# Mutating a minibinder against Ala-tRNA(Pro) hydrolase

The binder covered a surface of bacterial Ala-tRNA(Pro) hydrolase made mostly of loops, with short stretches of helix and strand. Exposed aromatic rings lay among small nonpolar side chains and charges of both signs.

Target sequence: MRGEAGLLADLDALAIPFAAHEHEAVFTVAESDAVNAAIPGAHTKNLFLKDSGGAFWLVTVPSEARVDLKALPAAIGSKRVSFGKADAMEQLLGIAPGSVTPLAAINAAPGSITVVIDARLAAAPIVNVHPLRNTGTLGLSGGSILDLLRHWGHDPVIAPIPVQESA

Starting binder, 79 residues: GPNYYPYFDDNDDDKEYLKHLFDNLLYYKRKAKENGDKESEEKFKILIKEFSKLMKKSSKEKPKAYEKFKKLLVKLLKQ

Predicted structure:
């Protein structure tokens, strides 16, 4: 499993510009909002999912989105989804709950997961993602995230992710 | 030391999501035990017990119970 140092080496080798931010760990949306207020760009959250056929999906969406899990399969081409277990996350991605990021695909064998990036994030000039720990945030373009995923041998899905109605 | 950072989103009414969060608390308790971190293991035991109570509450009561749980989570895990 490669760590943050390996991730940063790949960013450097590909000459990908990014901003790096250090912050305290956050456990809730309220704490994330406070940290995010000081960080420019689109903020994200990530779902590690397993479908009914046994395939794994790593879905990155804007942090404010309430993902509609029942509508999600049609949008991304999966079978019915549920949350993947933390043990599978650790085995496939080398991360734990709370540190989920599309950049964890550095540790996933091509074909072992499908990475999905929300269409708004793929088009964004600054997308904020964890560098394999939840005490840091990297801001890089959506295009650069796609370039990294493809460099690691993935074929990411870009799709508008369905959201639930507001409560 | 080891990093224990469970994250709690605002999807508190979703039964499947609440079960997912419960499973993440169990995961972190196990990691604390494996690391010999008895203080953190005890904190996760407390959190699991309180989250179990929350999961049994009615749909009307769950949102307030979830907010109280998140305050406890931050208090315990930030020292």
């Amino acid at each position: 499993m490669r760590g943050e140092a390996g991730l940063l080496a790949d960013l450097d080798a590909l000459a990908i510009p990014f901003a790096a931010h250090e912050h305290e760990a956050v456990f809730t949306v309220a704490e994330s909002d406070a940290v995010n207020a000081a960080i420019p760009g689109a903020h994200t959250k990530n779902l590690f999912l397993k479908d009914s056929g046994g395939a794994f999906w790593l879905v990155t969406v804007p942090s404010e989105a309430r993902v509609d899990l029942k509508a999600l399969p049609a949008a991304i081409g999966s079978k019915r989804v549920s949350f993947g277990k933390a043990d599978a996350m650790e085995q496939l991605l080398g991360i734990a709950p709370g540190s989920v990021t599309p950049l964890a695909a550095i540790n996933a064998a091509p074909g072992s997961i499908t990475v999905v990036i929300d269409a708004r994030l793929a088009a964004a000039p600054i997308v904020n993602v964890h560098p394999l720990r939840n005490t840091g945030t990297l801001g890089l373009s959506g295009g650069s995230i796609l370039d990294l995923l493809r460099h690691w041998g993935h074929d990411p899905v870009i799709a508008p992710i369905p959201v639930q109605e507001s409560a | 030391g080891p990093n224990y950072y469970p994250y709690f989103d605002d999807n508190d009414d979703d039964k499947e999501y609440l079960k997912h969060l419960f499973d993440n608390l169990l995961y972190y308790k196990r990691k604390a035990k494996e690391n010999g971190d008895k203080e953190s293991e005890e904190k996760f035991k407390i959190l699991i017990k309180e989250f179990s109570k929350l999961m049994k509450k009615s749909s009307k009561e769950k949102p307030k119970a979830y907010e109280k749980f998140k305050k406890l989570l931050v208090k315990l895990l930030k020292q």

All structures and effects described here came from a prediction model's assessment of the interface, not from measurement. Each step mutated the template, meaning the best design so far. Mutated residues always belong to the binder, and the partners they touch belong to the target.

## Step 1: Glu16 to Lys, Tyr17 to Arg

In the binder's first helix, Glu16 grazed target Val81, Ser82 and Phe83, while Tyr17 rested on Phe83. The predicted effect of mutating both was a reduction in binding. Both new side chains touched Phe83, and Arg17 hydrogen-bonded to the backbone of target Val67. Added positive charge near target Arg66 may have outweighed these contacts.

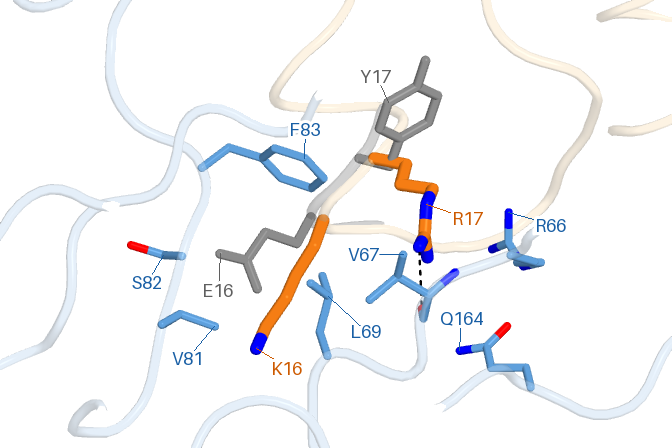
Glu16 to Lys and Tyr17 to Arg near target Arg66, Val67 and Phe83, with old side chains gray, new ones orange and target residues blue. Each close-up shows one of several predicted models, with close polar atoms joined by dashes; the text counts only contacts that most of the models share.

## Step 2: Phe8 to Glu, Lys70 to His

Phe8, in the binder's N-terminal loop, made a backbone-to-backbone hydrogen bond with target Phe27, and Lys70, in the third helix, lay against Thr28. The computed call was weakened binding. The binder shifted, with Glu8 moving to target Pro97 and Gly98 and His70 only skimming the surface. Losing the backbone pairing probably loosened the loop.

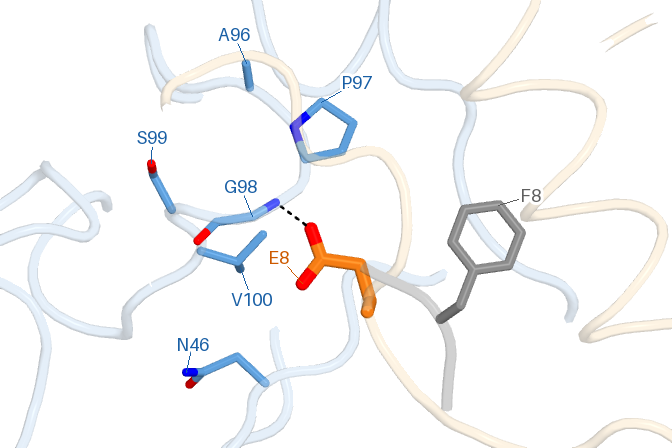
Phe8 to Glu near target Pro97 and Gly98, with the models superimposed.

## Step 3: Tyr28 to Phe, Leu77 to Gly

Tyr28, in the first helix, covered target Ala96 and Pro97 and hydrogen-bonded to the Pro97 backbone. Leu77, in the third, touched Phe27. These mutations were expected to leave binding as it was. Phe28 kept the packing without the hydrogen bond, and Gly77 hardly reached the target, so neither the hydroxyl nor the leucine appeared essential.

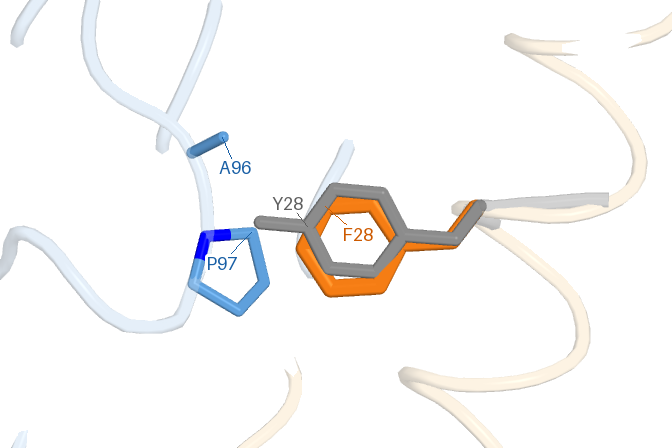
Tyr28 to Phe beside target Ala96 and Pro97.

## Step 4: Pro6 to Arg, Phe8 to Tyr, Tyr27 to Leu

Pro6 and Phe8 both engaged target Phe27. Tyr27, in the first helix, spanned Ala86, Glu90, Ala96 and Pro97 and hydrogen-bonded to Glu90. The prediction suggested far poorer binding. The variant could not be placed reliably, so no contacts explained the result, although both the loop and the helix had been altered where they met the target.

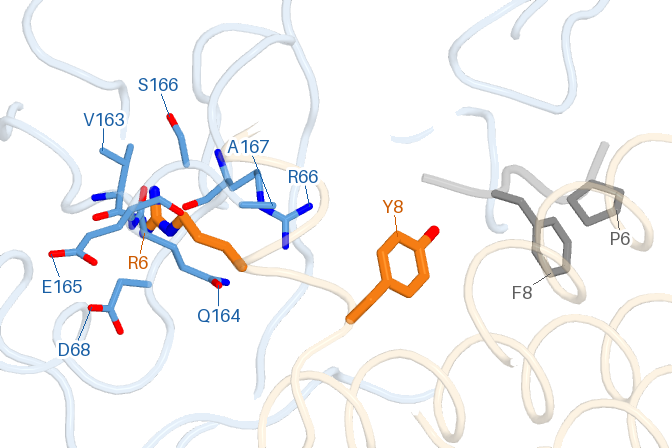
Pro6 to Arg and Phe8 to Tyr, laid onto the template's pose, with target Arg66, Asp68 and Gln164.

## Step 5: Gly1 to Ser, Tyr27 to Trp, Leu73 to Ala

Gly1 had no lasting partner, Tyr27 occupied the patch from target Ala86 to Pro97, and Leu73, in the third helix, touched Phe27. The variant was predicted to bind more strongly and became the template, carrying all three mutations forward.

Trp27 kept the tyrosine's contacts and also reached target Asp87, while Ser1 and Ala73 stayed clear of the target. An indole offers a broader face than a phenol and can still donate a hydrogen bond to Glu90. That made tryptophan the likeliest contributor, though it was never tested alone.

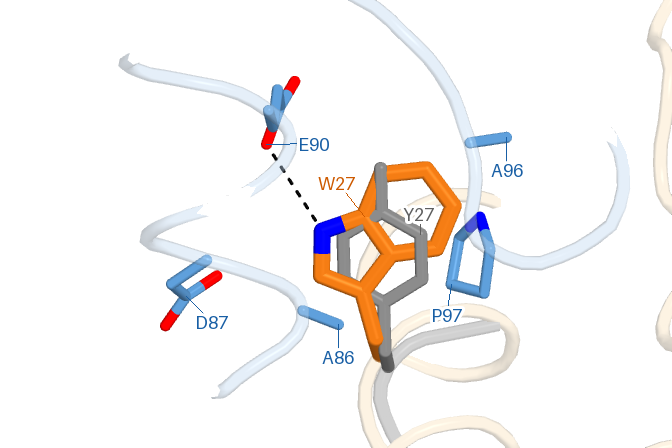
Tyr27 to Trp among target Ala86, Asp87, Glu90, Ala96 and Pro97.

## Step 6: His20 to Asn, Asn24 to Gln, Tyr28 to Phe

Along the first helix, His20 touched target Phe83 and Asn24 touched Pro97. Tyr28 covered Ala96 and Pro97, now hydrogen-bonding to the Gly98 backbone. In this variant, the modelled interaction was preserved, and the template stayed. Asn20 still met Phe83, and Gln24 and Phe28 met Pro97, suggesting that similar side chains sufficed here.

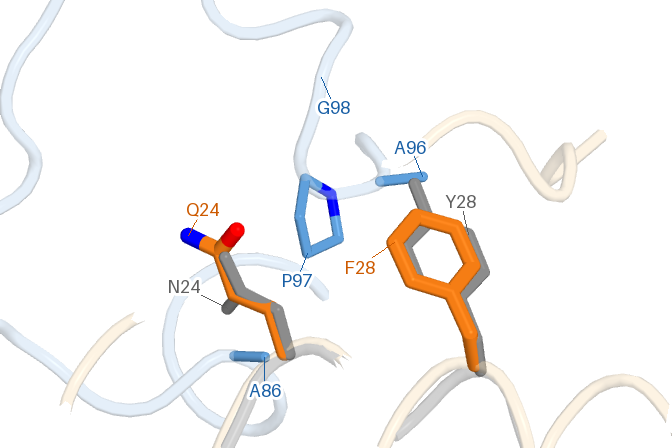
Tyr28 to Phe and Asn24 to Gln near target Ala96, Pro97 and Gly98.

## Step 7: Tyr5 to Ser, Tyr17 to Trp

Loop residue Tyr5 lay against target Ala25, Phe27 and Asn134, with a backbone hydrogen bond to Asn134, while Tyr17 rested on Phe83. The predicted effect was neutral. Ser5 still touched Phe27 and hydrogen-bonded to Asn134, and Trp17 stayed on Phe83. A small polar residue could apparently stand in for the ring at position 5.

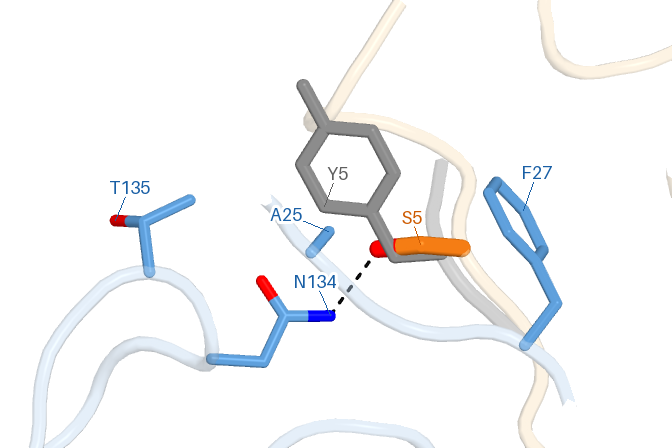
Tyr5 to Ser near target Ala25, Phe27 and Asn134.

## Step 8: Asp10 to Ser, Asn11 to Tyr

Further along the loop, Asp10 touched target Val29 and Asn11 touched Arg66. The computed call was unchanged binding. Both replacements only brushed those partners, so the original contacts probably contributed little, or a new hydrogen bond from binder Asp12 to target Gln164 compensated.

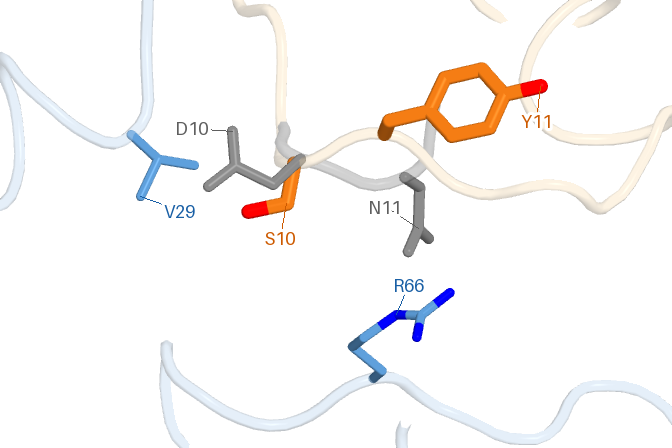
Asp10 to Ser and Asn11 to Tyr beside target Val29 and Arg66.

## Step 9: Phe8 to Val, Lys31 to Tyr

Phe8 both packed and paired backbones with target Phe27, and Lys31, in the first helix, formed a salt bridge with Glu90. The mutations were expected to weaken binding greatly. Val8 kept both interactions, but Tyr31 had no stable partner, and binder Tyr7 slipped off target Phe27 and Thr28. The lost charge pair, a loop unsettled by branched valine, or both could have been responsible.

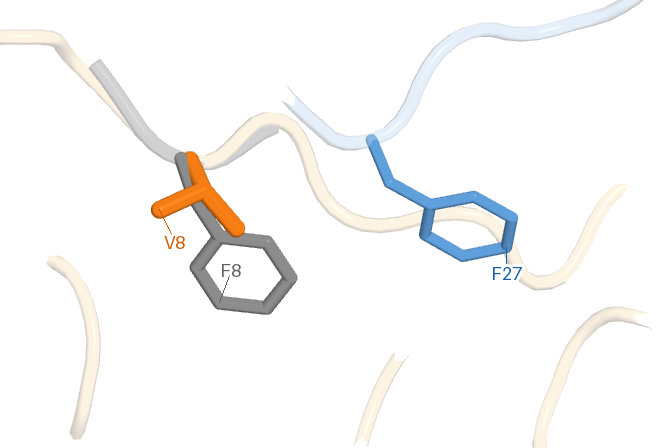
Phe8 to Val beside target Phe27.

## Step 10: Tyr5 to Phe, Pro6 to Asn, Lys70 to Gln

Tyr5 touched target Ala25, Phe27 and Asn134, Pro6 touched Phe27, and Lys70 touched Thr28. Modelling suggested poorer binding. The binder moved: Gln70 stayed on Thr28, but Phe5 kept only Phe27, and Asn6 merely grazed Val29. Proline restricts the backbone, so its removal may have let the loop drift.

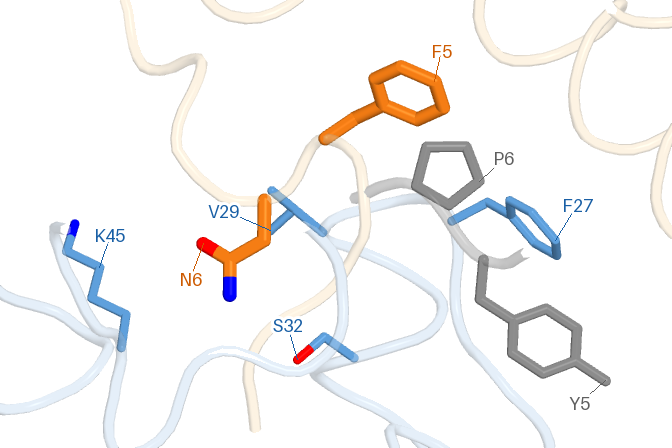
Tyr5 to Phe and Pro6 to Asn near target Phe27 and Val29, with the models superimposed.

## Step 11: Tyr7 to Ser, Asp23 to Gln, Val74 to Asn

Loop residue Tyr7 stretched across target Val26, Phe27, Thr28 and Val29. Asp23, in the first helix, touched Lys85 and hydrogen-bonded to the Ala86 backbone, and Val74, in the third, touched Glu31. The variant seemed, by prediction, to bind far less strongly. In a shifted pose, Ser7 lay by target Gly98, Gln23 lost its partners, and Asn74 touched Phe27 and hydrogen-bonded to Glu31. Serine was presumably too small to replace the ring.

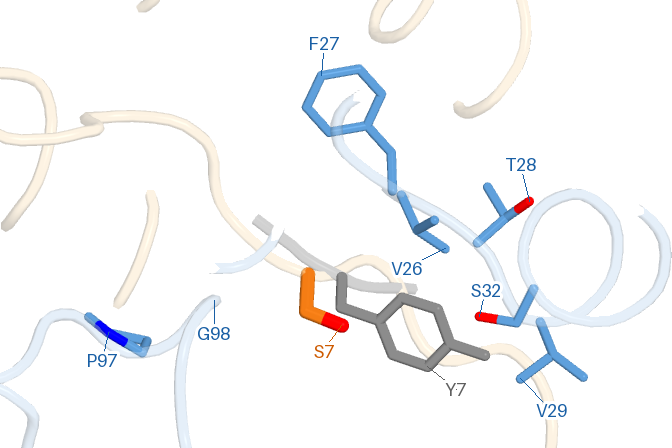
Tyr7 to Ser near target Val26 through Val29 and Gly98.

## Step 12: Tyr7 to Val, Asp23 to Gln

Tyr7 again started across target Val26 through Val29, and Asp23 beside Lys85 and Ala86. The modelled interaction was weakened. Val7 touched only Gly98, and Gln23 again went unpartnered. A small nonpolar residue apparently could not replace the ring either, although removing a negative charge beside target Lys85 may have shared the blame.

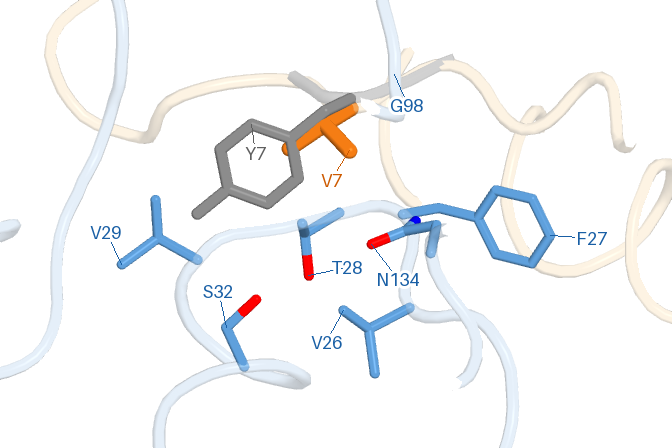
Tyr7 to Val near target Val26 through Val29 and Gly98.

## Step 13: Tyr4 to His, Phe8 to Leu

Tyr4 only skimmed target Phe27, whereas Phe8 packed and paired backbones with it. The predicted effect was a reduction in binding. The pose changed, bringing His4 onto target Val26 and Phe27 and leaving Leu8 without lasting contact. Phenylalanine may have helped position the loop in a way that hydrophobicity alone could not.

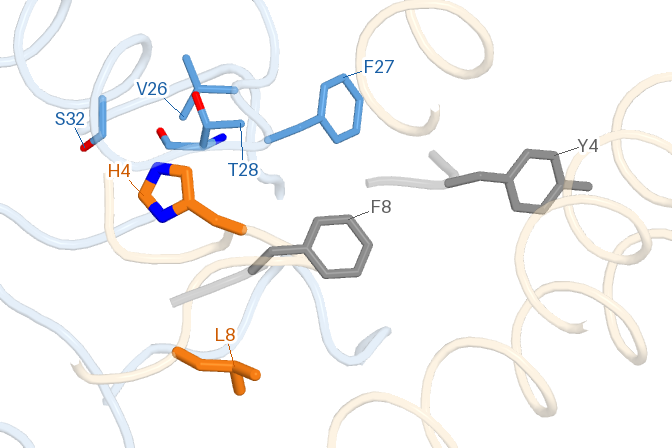
Tyr4 to His and Phe8 to Leu near target Val26 and Phe27, with the models superimposed.

## Step 14: Asp10 to Ile, Asn24 to Leu, Lys78 to Met

Asp10 touched target Val29 and Asn24 touched Pro97. Lys78, in the third helix, lay on Phe27 and formed a salt bridge with Glu31. The computed call was greatly weakened binding. Ile10 left the target, Leu24 stayed on Pro97, and Met78 kept the packing but could not pair with Glu31. That lost charge was a plausible cause, though all three positions had traded polar groups for nonpolar ones.

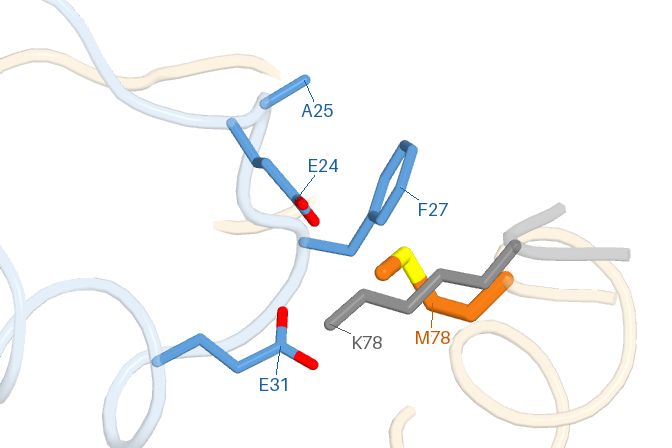
Lys78 to Met near target Glu24, Phe27 and Glu31.

## Step 15: Asp12 to Glu, Lys78 to Arg

Loop residue Asp12 had no stable partner, and Lys78 met target Phe27 and Glu31. These mutations were expected to improve binding, and both entered the template.

Glu12 remained free. Arg78 kept the lysine's contacts, added a salt bridge with target Glu24 and hydrogen-bonded to the Ala25 backbone. Its broad guanidinium group can serve several acceptors at once, which probably explained the gain, though arginine was not tested alone.

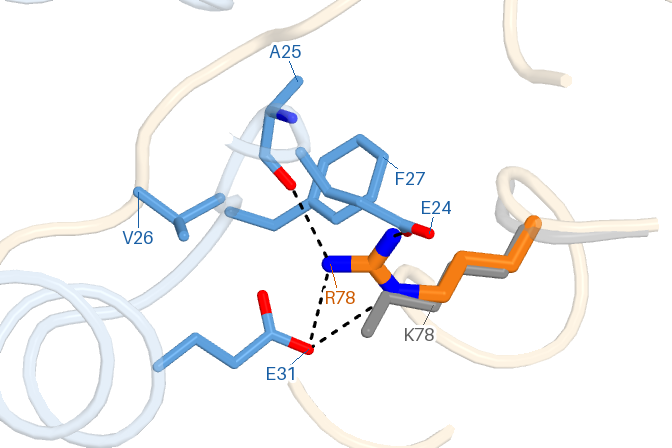
Lys78 to Arg among target Glu24, Ala25, Phe27 and Glu31.

## Step 16: Tyr7 to Asn, Ile48 to Val

Tyr7 now covered target Val26 through Val29 as well as Ser32, while Ile48, in the second helix, lay outside the interface. The prediction suggested poorer binding. The binder repositioned, with Asn7 against target Arg66 and binder Tyr5 pulled from its usual partners. With Asp23 intact this time, the result pointed more clearly to Tyr7 as a loop anchor.

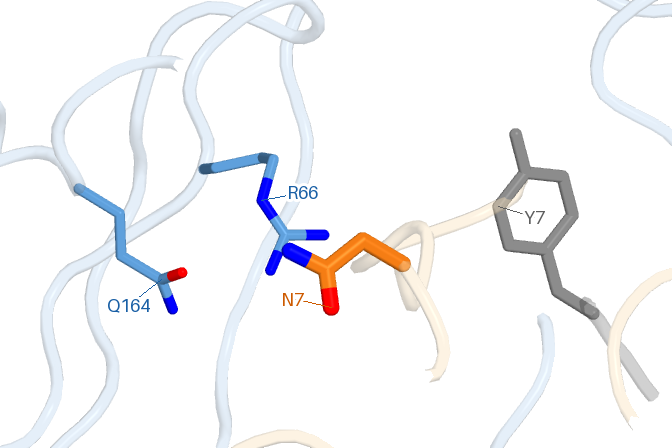
Tyr7 to Asn near target Arg66 and Gln164, with the models superimposed.

## Step 17: Pro2 to Leu, His20 to Val, Glu39 to Lys

Pro2 touched target Phe27, His20 touched Phe83, and Glu39, in the second helix, had no lasting partner. The variant was predicted to bind less strongly. Val20 still met Phe83 and Lys39 stayed free, but Leu2 lost Phe27. That lost contact may have mattered, as may valine's poor fit to helices.

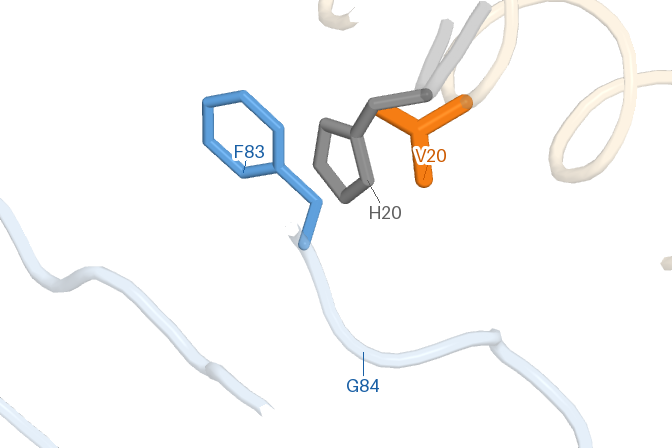
His20 to Val beside target Phe83 and Gly84.

## Step 18: Pro2 to Leu, Glu16 to Leu

Pro2 rested on target Phe27, and Glu16 grazed Phe83. The modelled interaction was weakened. Leu16 settled against Phe83, but Leu2 again lost contact, and binder Trp27 lost its hydrogen bond to target Glu90. The recurring loss of Pro2 was a likely cause, though losing the charge at position 16 could also have contributed.

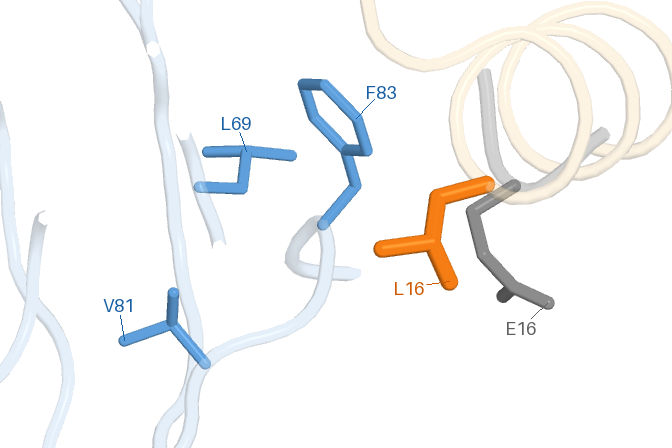
Glu16 to Leu near target Leu69, Val81 and Phe83.

## The final design

The best design was the template from step 15, predicted to bind far better than the start and with a confidently modelled interface. It carried Gly1 to Ser, Asp12 to Glu, Tyr27 to Trp, Leu73 to Ala and Lys78 to Arg.

Final sequence: SPNYYPYFDDNEDDKEYLKHLFDNLLWYKRKAKENGDKESEEKFKILIKEFSKLMKKSSKEKPKAYEKFKKLAVKLLRQ

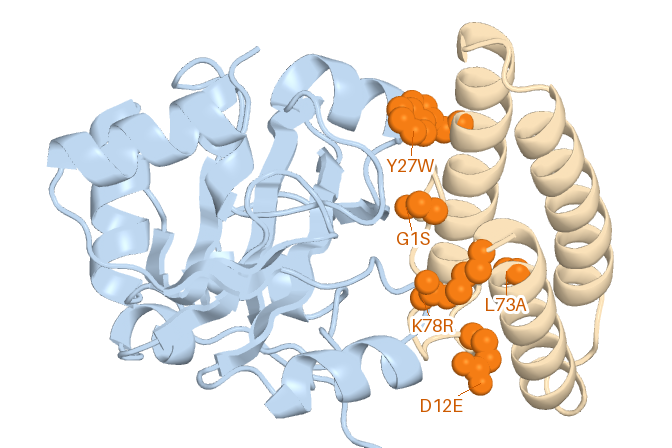
The final complex, with the target pale blue, the binder pale orange and side chains differing from the start as orange spheres.

## What this target wants from a binder

Because mutations came in groups, each preference was an inference. Around target Phe27, the predictions favored a binder loop with prolines at 2 and 6, tyrosine at 7 and phenylalanine at 8, whose backbone paired with the target's. Beside that loop, they favored arginine at 78, reaching target Glu24 and Glu31.

On the first helix, they favored tryptophan at 27, against target Ala86 through Pro97, flanked by aspartate at 23 near target Lys85 and lysine at 31 opposite target Glu90. Target Phe83 accepted tyrosine or tryptophan at binder position 17, and histidine or asparagine at 20. Binder positions 5, 10, 11, 24, 28, 73 and 77 tolerated at least one substitution.

The predictions argued against shrinking Tyr7, replacing Phe8 or the loop prolines, making positions 16 and 17 positive together, and trading the binder's salt-bridging residues for uncharged ones.